Engineer: The target is a bacterial VapC family toxin from a type II toxin-antitoxin system: MTSIVVDASVIVKWLFPHGGNEANTDKALRLFTEIEAERHAVRQPPHWLAEAAAVAVRIDPSTAREKIAAFFDLQFATLASVEVYSAACALSSELGHHLFDTLYHAVALADDCVLVTADERYYQKAKRFGAIVLLADFDTSQ

The starting minibinder is: MRLFKRFLEFIEKLRSGEMSVEEVAKELNVSEESVRFLLELFEQMAEFFDDPDGSYIWEIILQ

Predicted starting complex, target first:
């Protein structure tokens, strides 16, 4: 079992599969099946569900409640520590990038796992720090 | 056991109407809202995987 972090760029594809790039959506849905098959353990920063809720309300408020109820019930584990917040602050300062986004990467670094992201701009800025892979490059086949 | 994995055991009964969303939600101990979204997600996955029966989804998750 491989531990991963997923950020809002992946979660939004689970919330709204028809709202984006079809190839990345296919990869996100395959990743979801791998998580639910217990081939990956998921570790999230504590704000992940609040961020998912904000996205859902912005895109389609009429379905946001049911989508978020389901994600709450999926019970992804969360990680909060001084180390995570400290790393997130350092990444945010070094990259000039929003803390809520760097928190996902900080969990991956602190928990010795990998952030799977569809955010190519963040990936290009942050890949030199390790613990990050593009969704498009994440192999879910066995 | 993961929730979506448990949900998949009810998918045929939901699609046929043998069980209602309310009944499945009680069995899974979750809200009806959760069951409705899981069903929607399953149908979207089936479409993206070109898997109308869900047999590929079953194979991946329930093995």
């Amino acid at each position: 079992m491989t531990s991963i972090v997923v950020d809002a760029s992946v979660i939004v594809k689970w919330l709204f599969p028809h709202g984006g790039n079809e190839a990345n959506t296919d990869k996100a849905l395959r990743l979801f099946t791998e998580i639910e098959a217990e081939r990956h353990a998921v570790r999230q920063p504590p704000h992940w569900l609040a961020e998912a809720a904000a996205v859902a309300v912005r895109i389609d408020p009429s379905t946001a409640r049911e989508k978020i109820a389901a994600f709450f019930d999926l019970q992804f584990a969360t990680l909060a520590s001084v180390e995570v917040y400290s790393a997130a602050c350092a990444l945010s300062s070094e990259l000039g990038h929003h803390l809520f986004d760097t928190l996902y990467h900080a969990v991956a670094l602190a928990d010795d796992c990998v952030l799977v992201t569809a955010d190519e701009r963040y990936y290009q800025k942050a890949k030199r720090f390790g613990a990050i892979v593009l969704l498009a490059d994440f192999d879910t086949s066995q | 056991m993961r929730l979506f994995k448990r949900f998949l055991e009810f998918i045929e009964k939901l699609r046929s109407g043998e069980m209602s969303v309310e009944e499945v939600a009680k069995e899974l101990n979750v809200s009806e809202e959760s069951v409705r979204f899981l069903l929607e997600l399953f149908e979207q996955m089936a479409e993206f995987f070109d898997d109308p029966d869900g047999s590929y989804i079953w194979e991946i998750i329930l093995q």

Where do they meet?

Analyst: Mainly along target helices bearing L29, F32, T33 and E36, and E66, A70, D73 and L74. The binder contributes its N-terminus and its third and fourth helices. All structures and effects here are computed, not measured.

Engineer: Binder R2, in the opening loop, salt-bridges target E36, hydrogen-bonds to L74's backbone and touches E38 and F76. What does R2Y do?

Analyst: It is computed to be strongly unfavorable, with no reliable pose. Tyrosine probably cannot replace a positive charge beside two glutamates. The start remains the template, our best design so far.

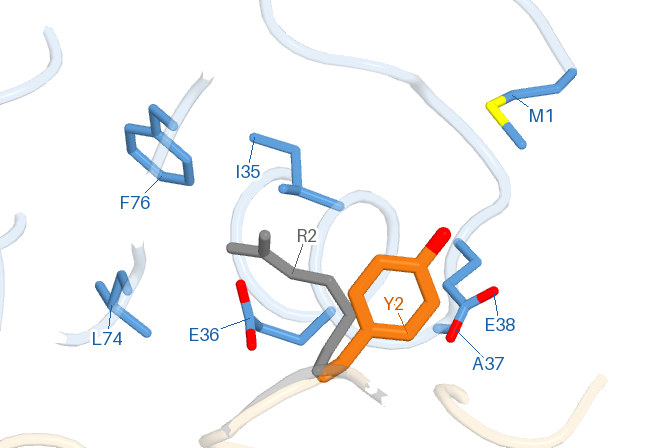
R2Y overlaid on the earlier pose near target E36, E38 and F76, with the old side chain gray, the new orange and target residues blue. The close-ups each come from a single predicted structure, whose polar contacts are dashed; the text follows the consensus of the predictions, so the two can differ.

Engineer: And E47P with I60L? E47 grazes target H18, while I60 rests on T33 and its backbone bonds to R39.

Analyst: This mutant comes out strongly unfavorable and cannot be placed confidently. Proline may disrupt helix 3, though the swaps cannot be separated.

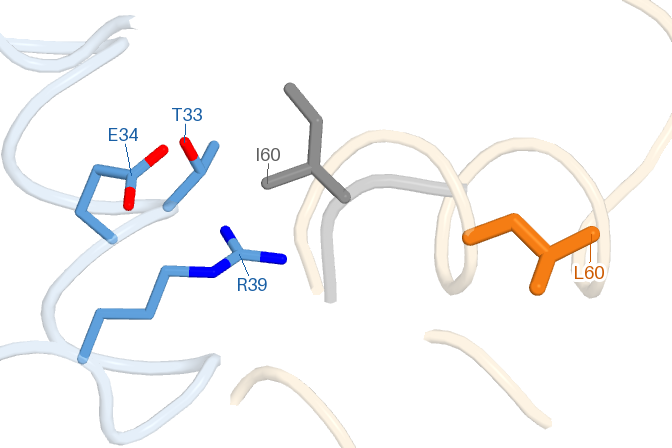
I60L overlaid on the earlier pose near target T33 and R39.

Engineer: What about K5Q, R36Y and F49T? K5 brushes target E36 and E38, R36 brushes E66, and F49 lies against L29, R30 and T33.

Analyst: Strongly unfavorable again, with no dependable pose. Losing the aromatic packing could matter, as could removing two positive charges near acidic residues.

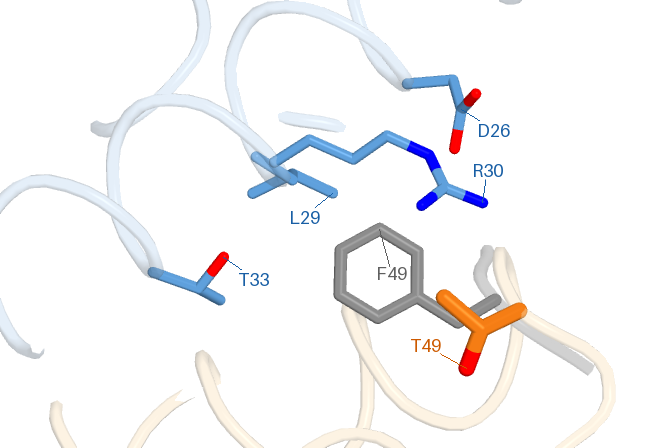
F49T beside target L29, R30 and T33.

Engineer: How does S34R with F49Q fare? Besides F49's packing, this involves S34, which sits against target A70 and hydrogen-bonds to D73 and the A69 and A70 backbone.

Analyst: The pair is computed to be unfavorable, and its pose is uncertain. Arginine may crowd serine's spot, or glutamine may suit the nonpolar patch poorly.

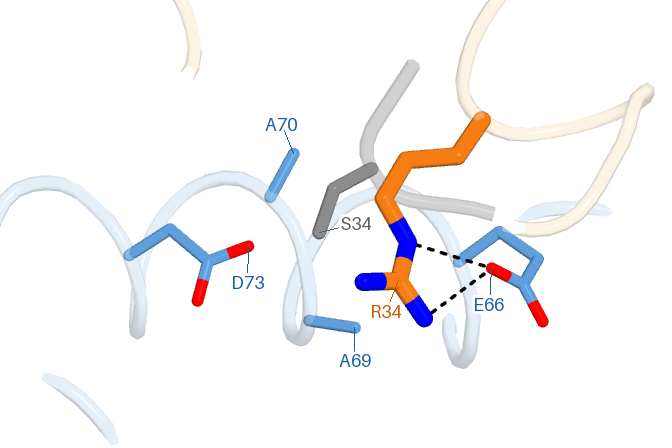
S34R beside target A69, A70 and D73.

Engineer: Take F4L, E40Q and L41P. F4 and L41 both contact target F32, F4 also bonds through its backbone to E36, and E40 sits near the like-charged E66.

Analyst: The prediction is strongly unfavorable, without a credible pose. A mid-helix proline and reduced packing on F32 are both suspects.

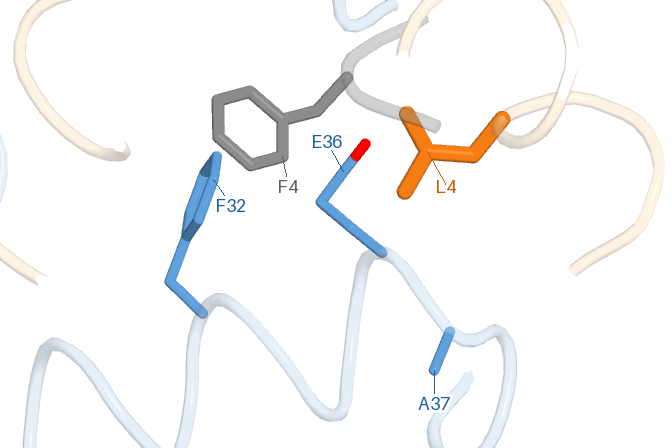
F4L overlaid on the earlier pose near target F32 and E36.

Engineer: Suppose R2K, S34Q and I61F come together, changing the bridge to target E36, the bond to D73 and I61's packing on T33 and A37?

Analyst: That is computed to be strongly unfavorable, and no pose is trustworthy. Lysine keeps the charge but may miss arginine's hydrogen bonds, and the other two add bulk.

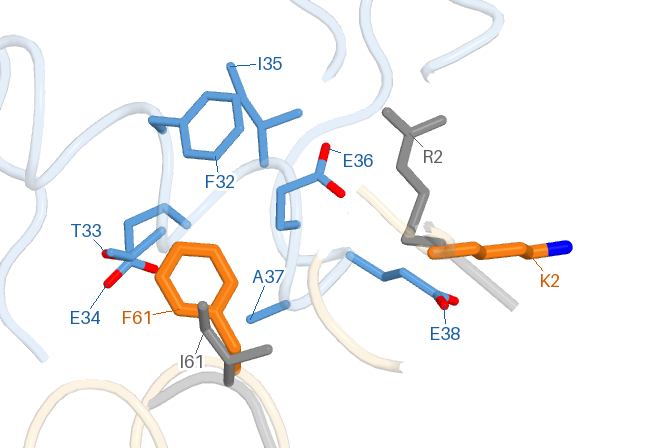
R2K and I61F overlaid on the earlier pose near target T33, E36 and E38.

Engineer: F37, in helix 3, lies against target K67, A70 and F71. What of F37V?

Analyst: It is computed to be favorable and becomes the template. Valine touches E66, K67 and A70, and binder K5 gains a salt bridge to target E38, although F4 and S34 lose their backbone bonds. The smaller residue may let the helix seat better.

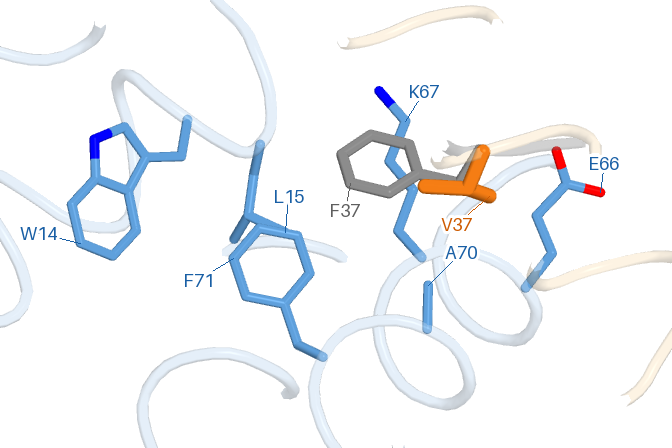
F37V beside target E66, K67, A70 and F71.

Engineer: Then V37F, F48Y and I61V? V37 has those three contacts, F48 covers target P17, H18, E22, T25 and L29, and I61 touches T33 and E36.

Analyst: Together they are unfavorable in the prediction. F37 reaches target L15 and F71, Y48 shifts to T25, D26 and L29, and V61 keeps only T33. Restored bulk at 37 plausibly contributes.

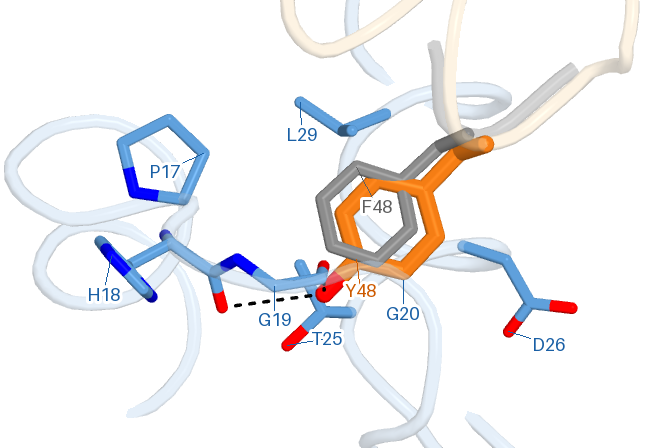
F48Y beside target P17, T25, D26 and L29.

Engineer: I60 in helix 4 now has just its backbone bond to target R39. How about I60M?

Analyst: A favorable result makes this the template. Methionine keeps that bond and reaches target T33 and Q142, perhaps because it is longer and more flexible. Binder F4 regains its bond to E36, while M45 leaves F32.

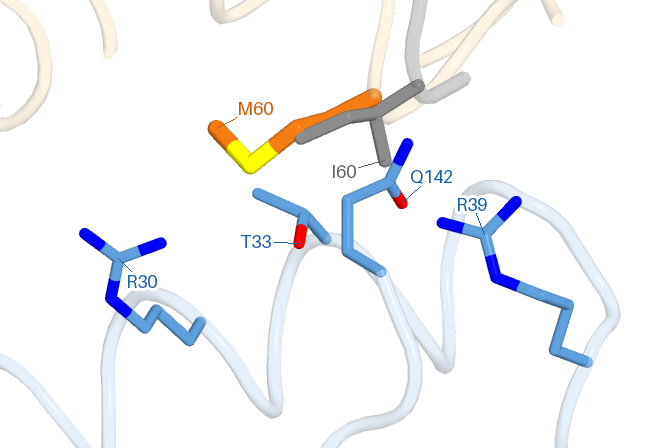
I60M beside target T33, R39 and Q142.

Engineer: What does V37F do alone, where valine meets target E66, K67 and A70?

Analyst: It is computed to be strongly unfavorable. The ring adds target F71, while binder M60 loses Q142. More contact at 37 does not help, suggesting the ring is too bulky here.

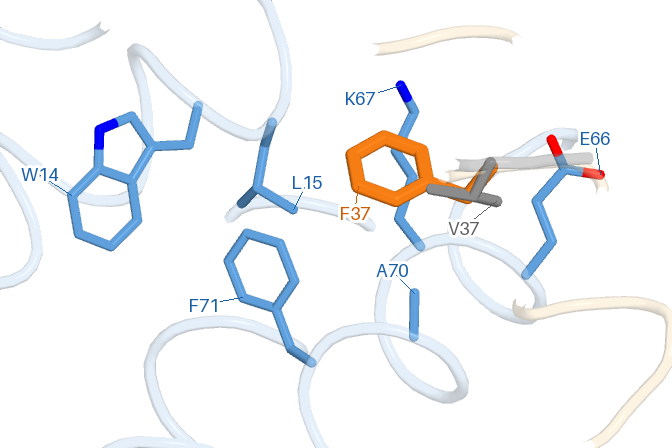
V37F beside target K67, A70 and F71.

Engineer: And Q63N, at the binder's tail, which has no lasting target contact?

Analyst: It is computed to be neutral, so the template stays. Asparagine makes no lasting contact either, as might be expected of a similar, shorter amide.

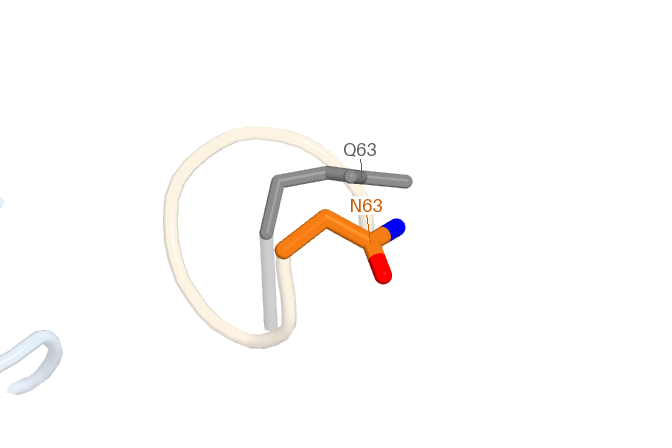
Q63N, with no target residue near enough to draw.

Engineer: Binder E33 leans on target E66. What happens with E33D?

Analyst: The effect is neutral, and it is not carried forward. Aspartate still touches E66, with like charges close together. Binder M45 regains F32 and M60 loses Q142. Either acid seems tolerated.

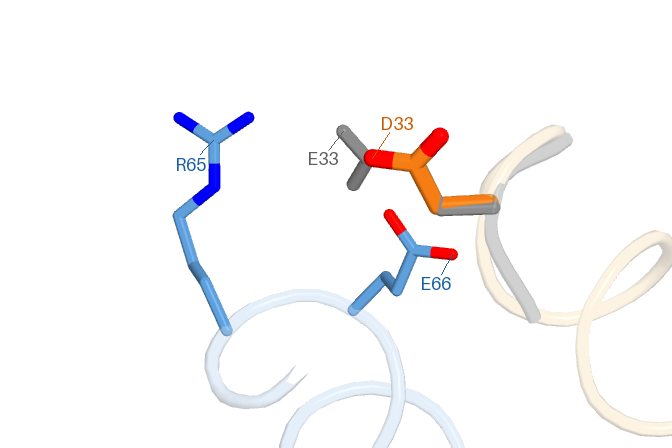
E33D beside target R65 and E66.

Engineer: F49 currently packs against target L29 and R30. Is F49M any different?

Analyst: It is computed to be unfavorable. Methionine keeps both contacts, but binder F4 loses its bond to E36 and M60 loses Q142, while Q44 and M45 gain contacts. The list explains little, though a rigid ring may fit better.

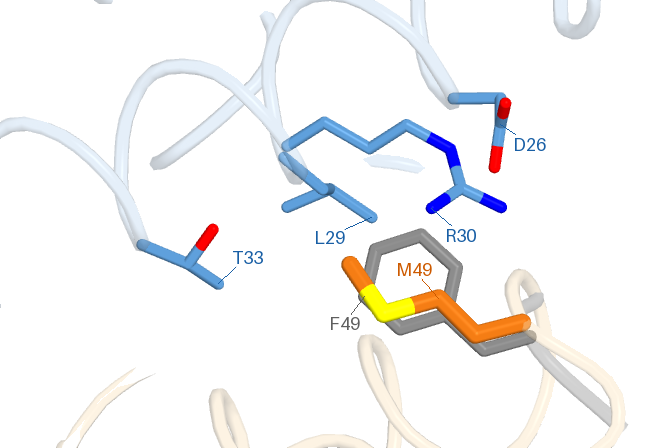
F49M beside target L29 and R30.

Engineer: Consider L41A with E47W. L41 meets target F32, and E47 only skims H18.

Analyst: Strongly unfavorable, with no convincing pose. Alanine may leave a cavity beside F32, but tryptophan could also be responsible.

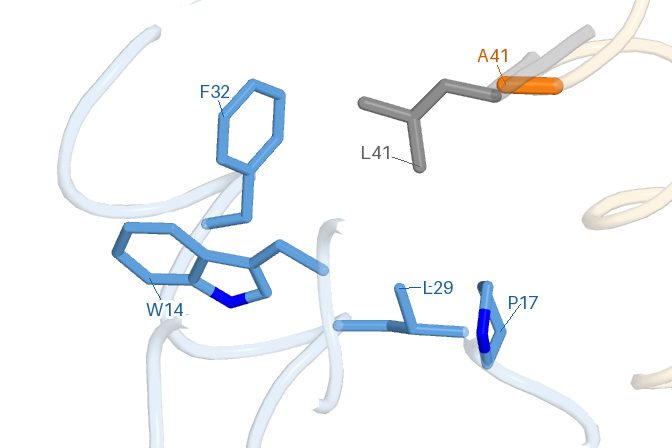
L41A overlaid on the earlier pose near target W14, L29 and F32.

Engineer: What about E9K, E22S and F48K? Binder E9 and E22 have no stable target contacts, while F48 covers target P17, E22, T25 and L29.

Analyst: The mutant is computed to be neutral, leaving the template unchanged. K48 retains only L29. The ring may be dispensable, unless the other swaps offset its loss.

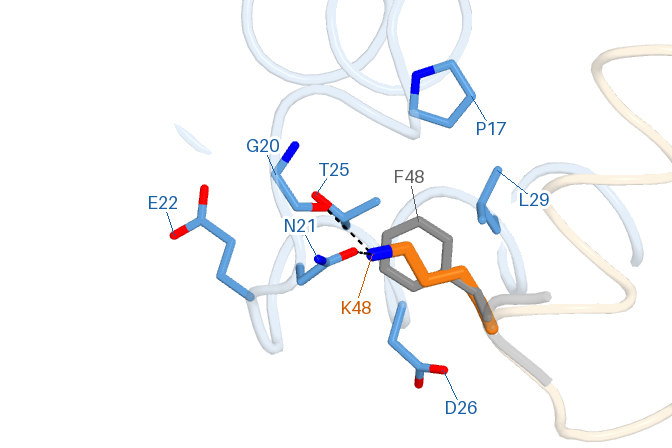
F48K beside target P17, E22, T25 and L29.

Engineer: S34 still touches target A70 and hydrogen-bonds to D73. How does S34L go?

Analyst: This swap alone is strongly unfavorable, and the pose becomes unreliable. Leucine lacks the hydroxyl and adds bulk. Since the arginine and glutamine mutants also fared poorly, space is probably tight.

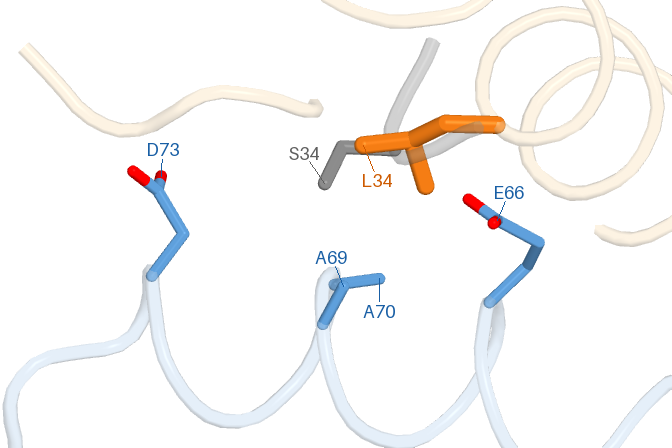
S34L beside target A70 and D73.

Engineer: And R2E with F48W, replacing the bridge to target E36 and the ring over P17, E22, T25 and L29?

Analyst: They are computed to be unfavorable. Binder E2 loses the bridge and sits by the like-charged target E38. W48 leaves P17 and hydrogen-bonds to D26, and the L3 and K5 backbones bond to E36. The charge reversal may outweigh those gains.

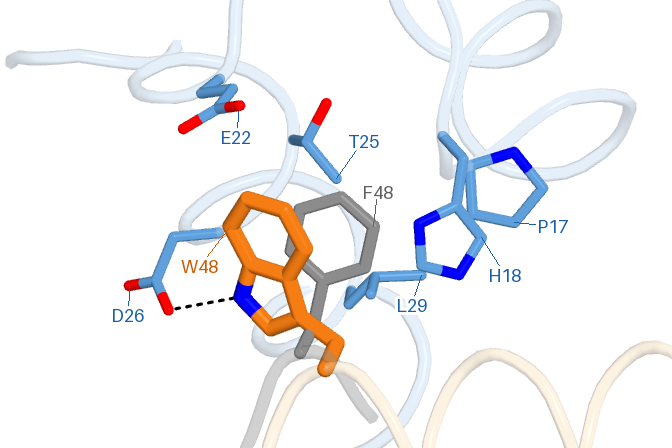
F48W beside target E22, T25, D26 and L29.

Engineer: Take M1E, A46M and Q63N. M1 grazes target E38, and the others make no regular target contact.

Analyst: The trio comes out favorable and becomes the template. None of the new residues steadily touches the target, but binder Q44 bonds to H18 and M45 packs on F32 and T33, while M60 loses Q142. The effect may be indirect. Q63N alone was neutral, hinting at the other two.

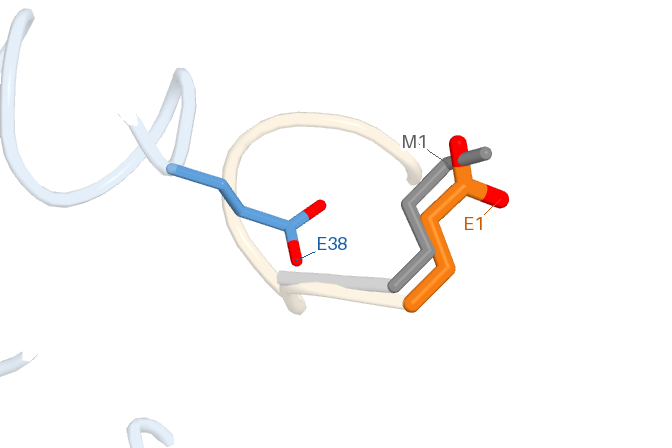
M1E beside target E38.

Engineer: What of W58V with I61V, in helix 4? W58 has no persistent target contact, and I61 rests on T33.

Analyst: The pair is computed to be favorable and is carried forward. V61 keeps T33 and V58 stays off the target, so contacts do not explain the gain.

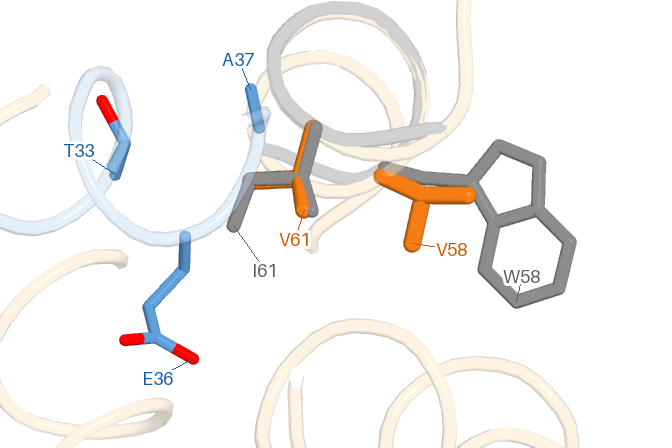
I61V and W58V near target T33, E36 and A37.

Engineer: Which design is best overall?

Analyst: That last mutant, carrying M1E, F37V, A46M, W58V, I60M, I61V and Q63N. It is computed to be far more favorable than the start, with a confidently predicted interface: ERLFKRFLEFIEKLRSGEMSVEEVAKELNVSEESVRVLLELFEQMMEFFDDPDGSYIVEMVLN

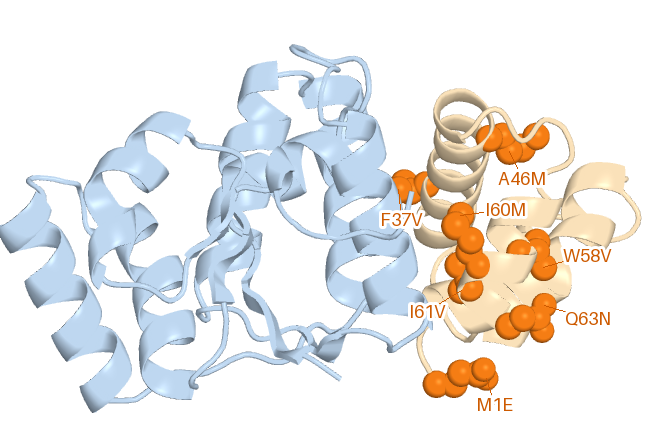
The final complex, with the target pale blue, the binder pale orange and changed side chains as orange spheres.

Engineer: So what does this target want from a binder?

Analyst: The predictions favor positive charge facing target E36 and E38, supplied by binder R2 and K5. They favor small residues against target A70: serine at 34, bonding to D73, and valine at 37. Binder F4, L41, M45 and F49 cover the largely nonpolar patch around target L29, F32 and T33, with phenylalanine preferred to methionine at 49. Methionine beats isoleucine at 60, while 48 appears more forgiving.

The predictions argue against losing arginine at 2 and against bulk at 34 or 37. Prolines in helix 3 and shrinking L41 also look risky, though those swaps only appear in combination.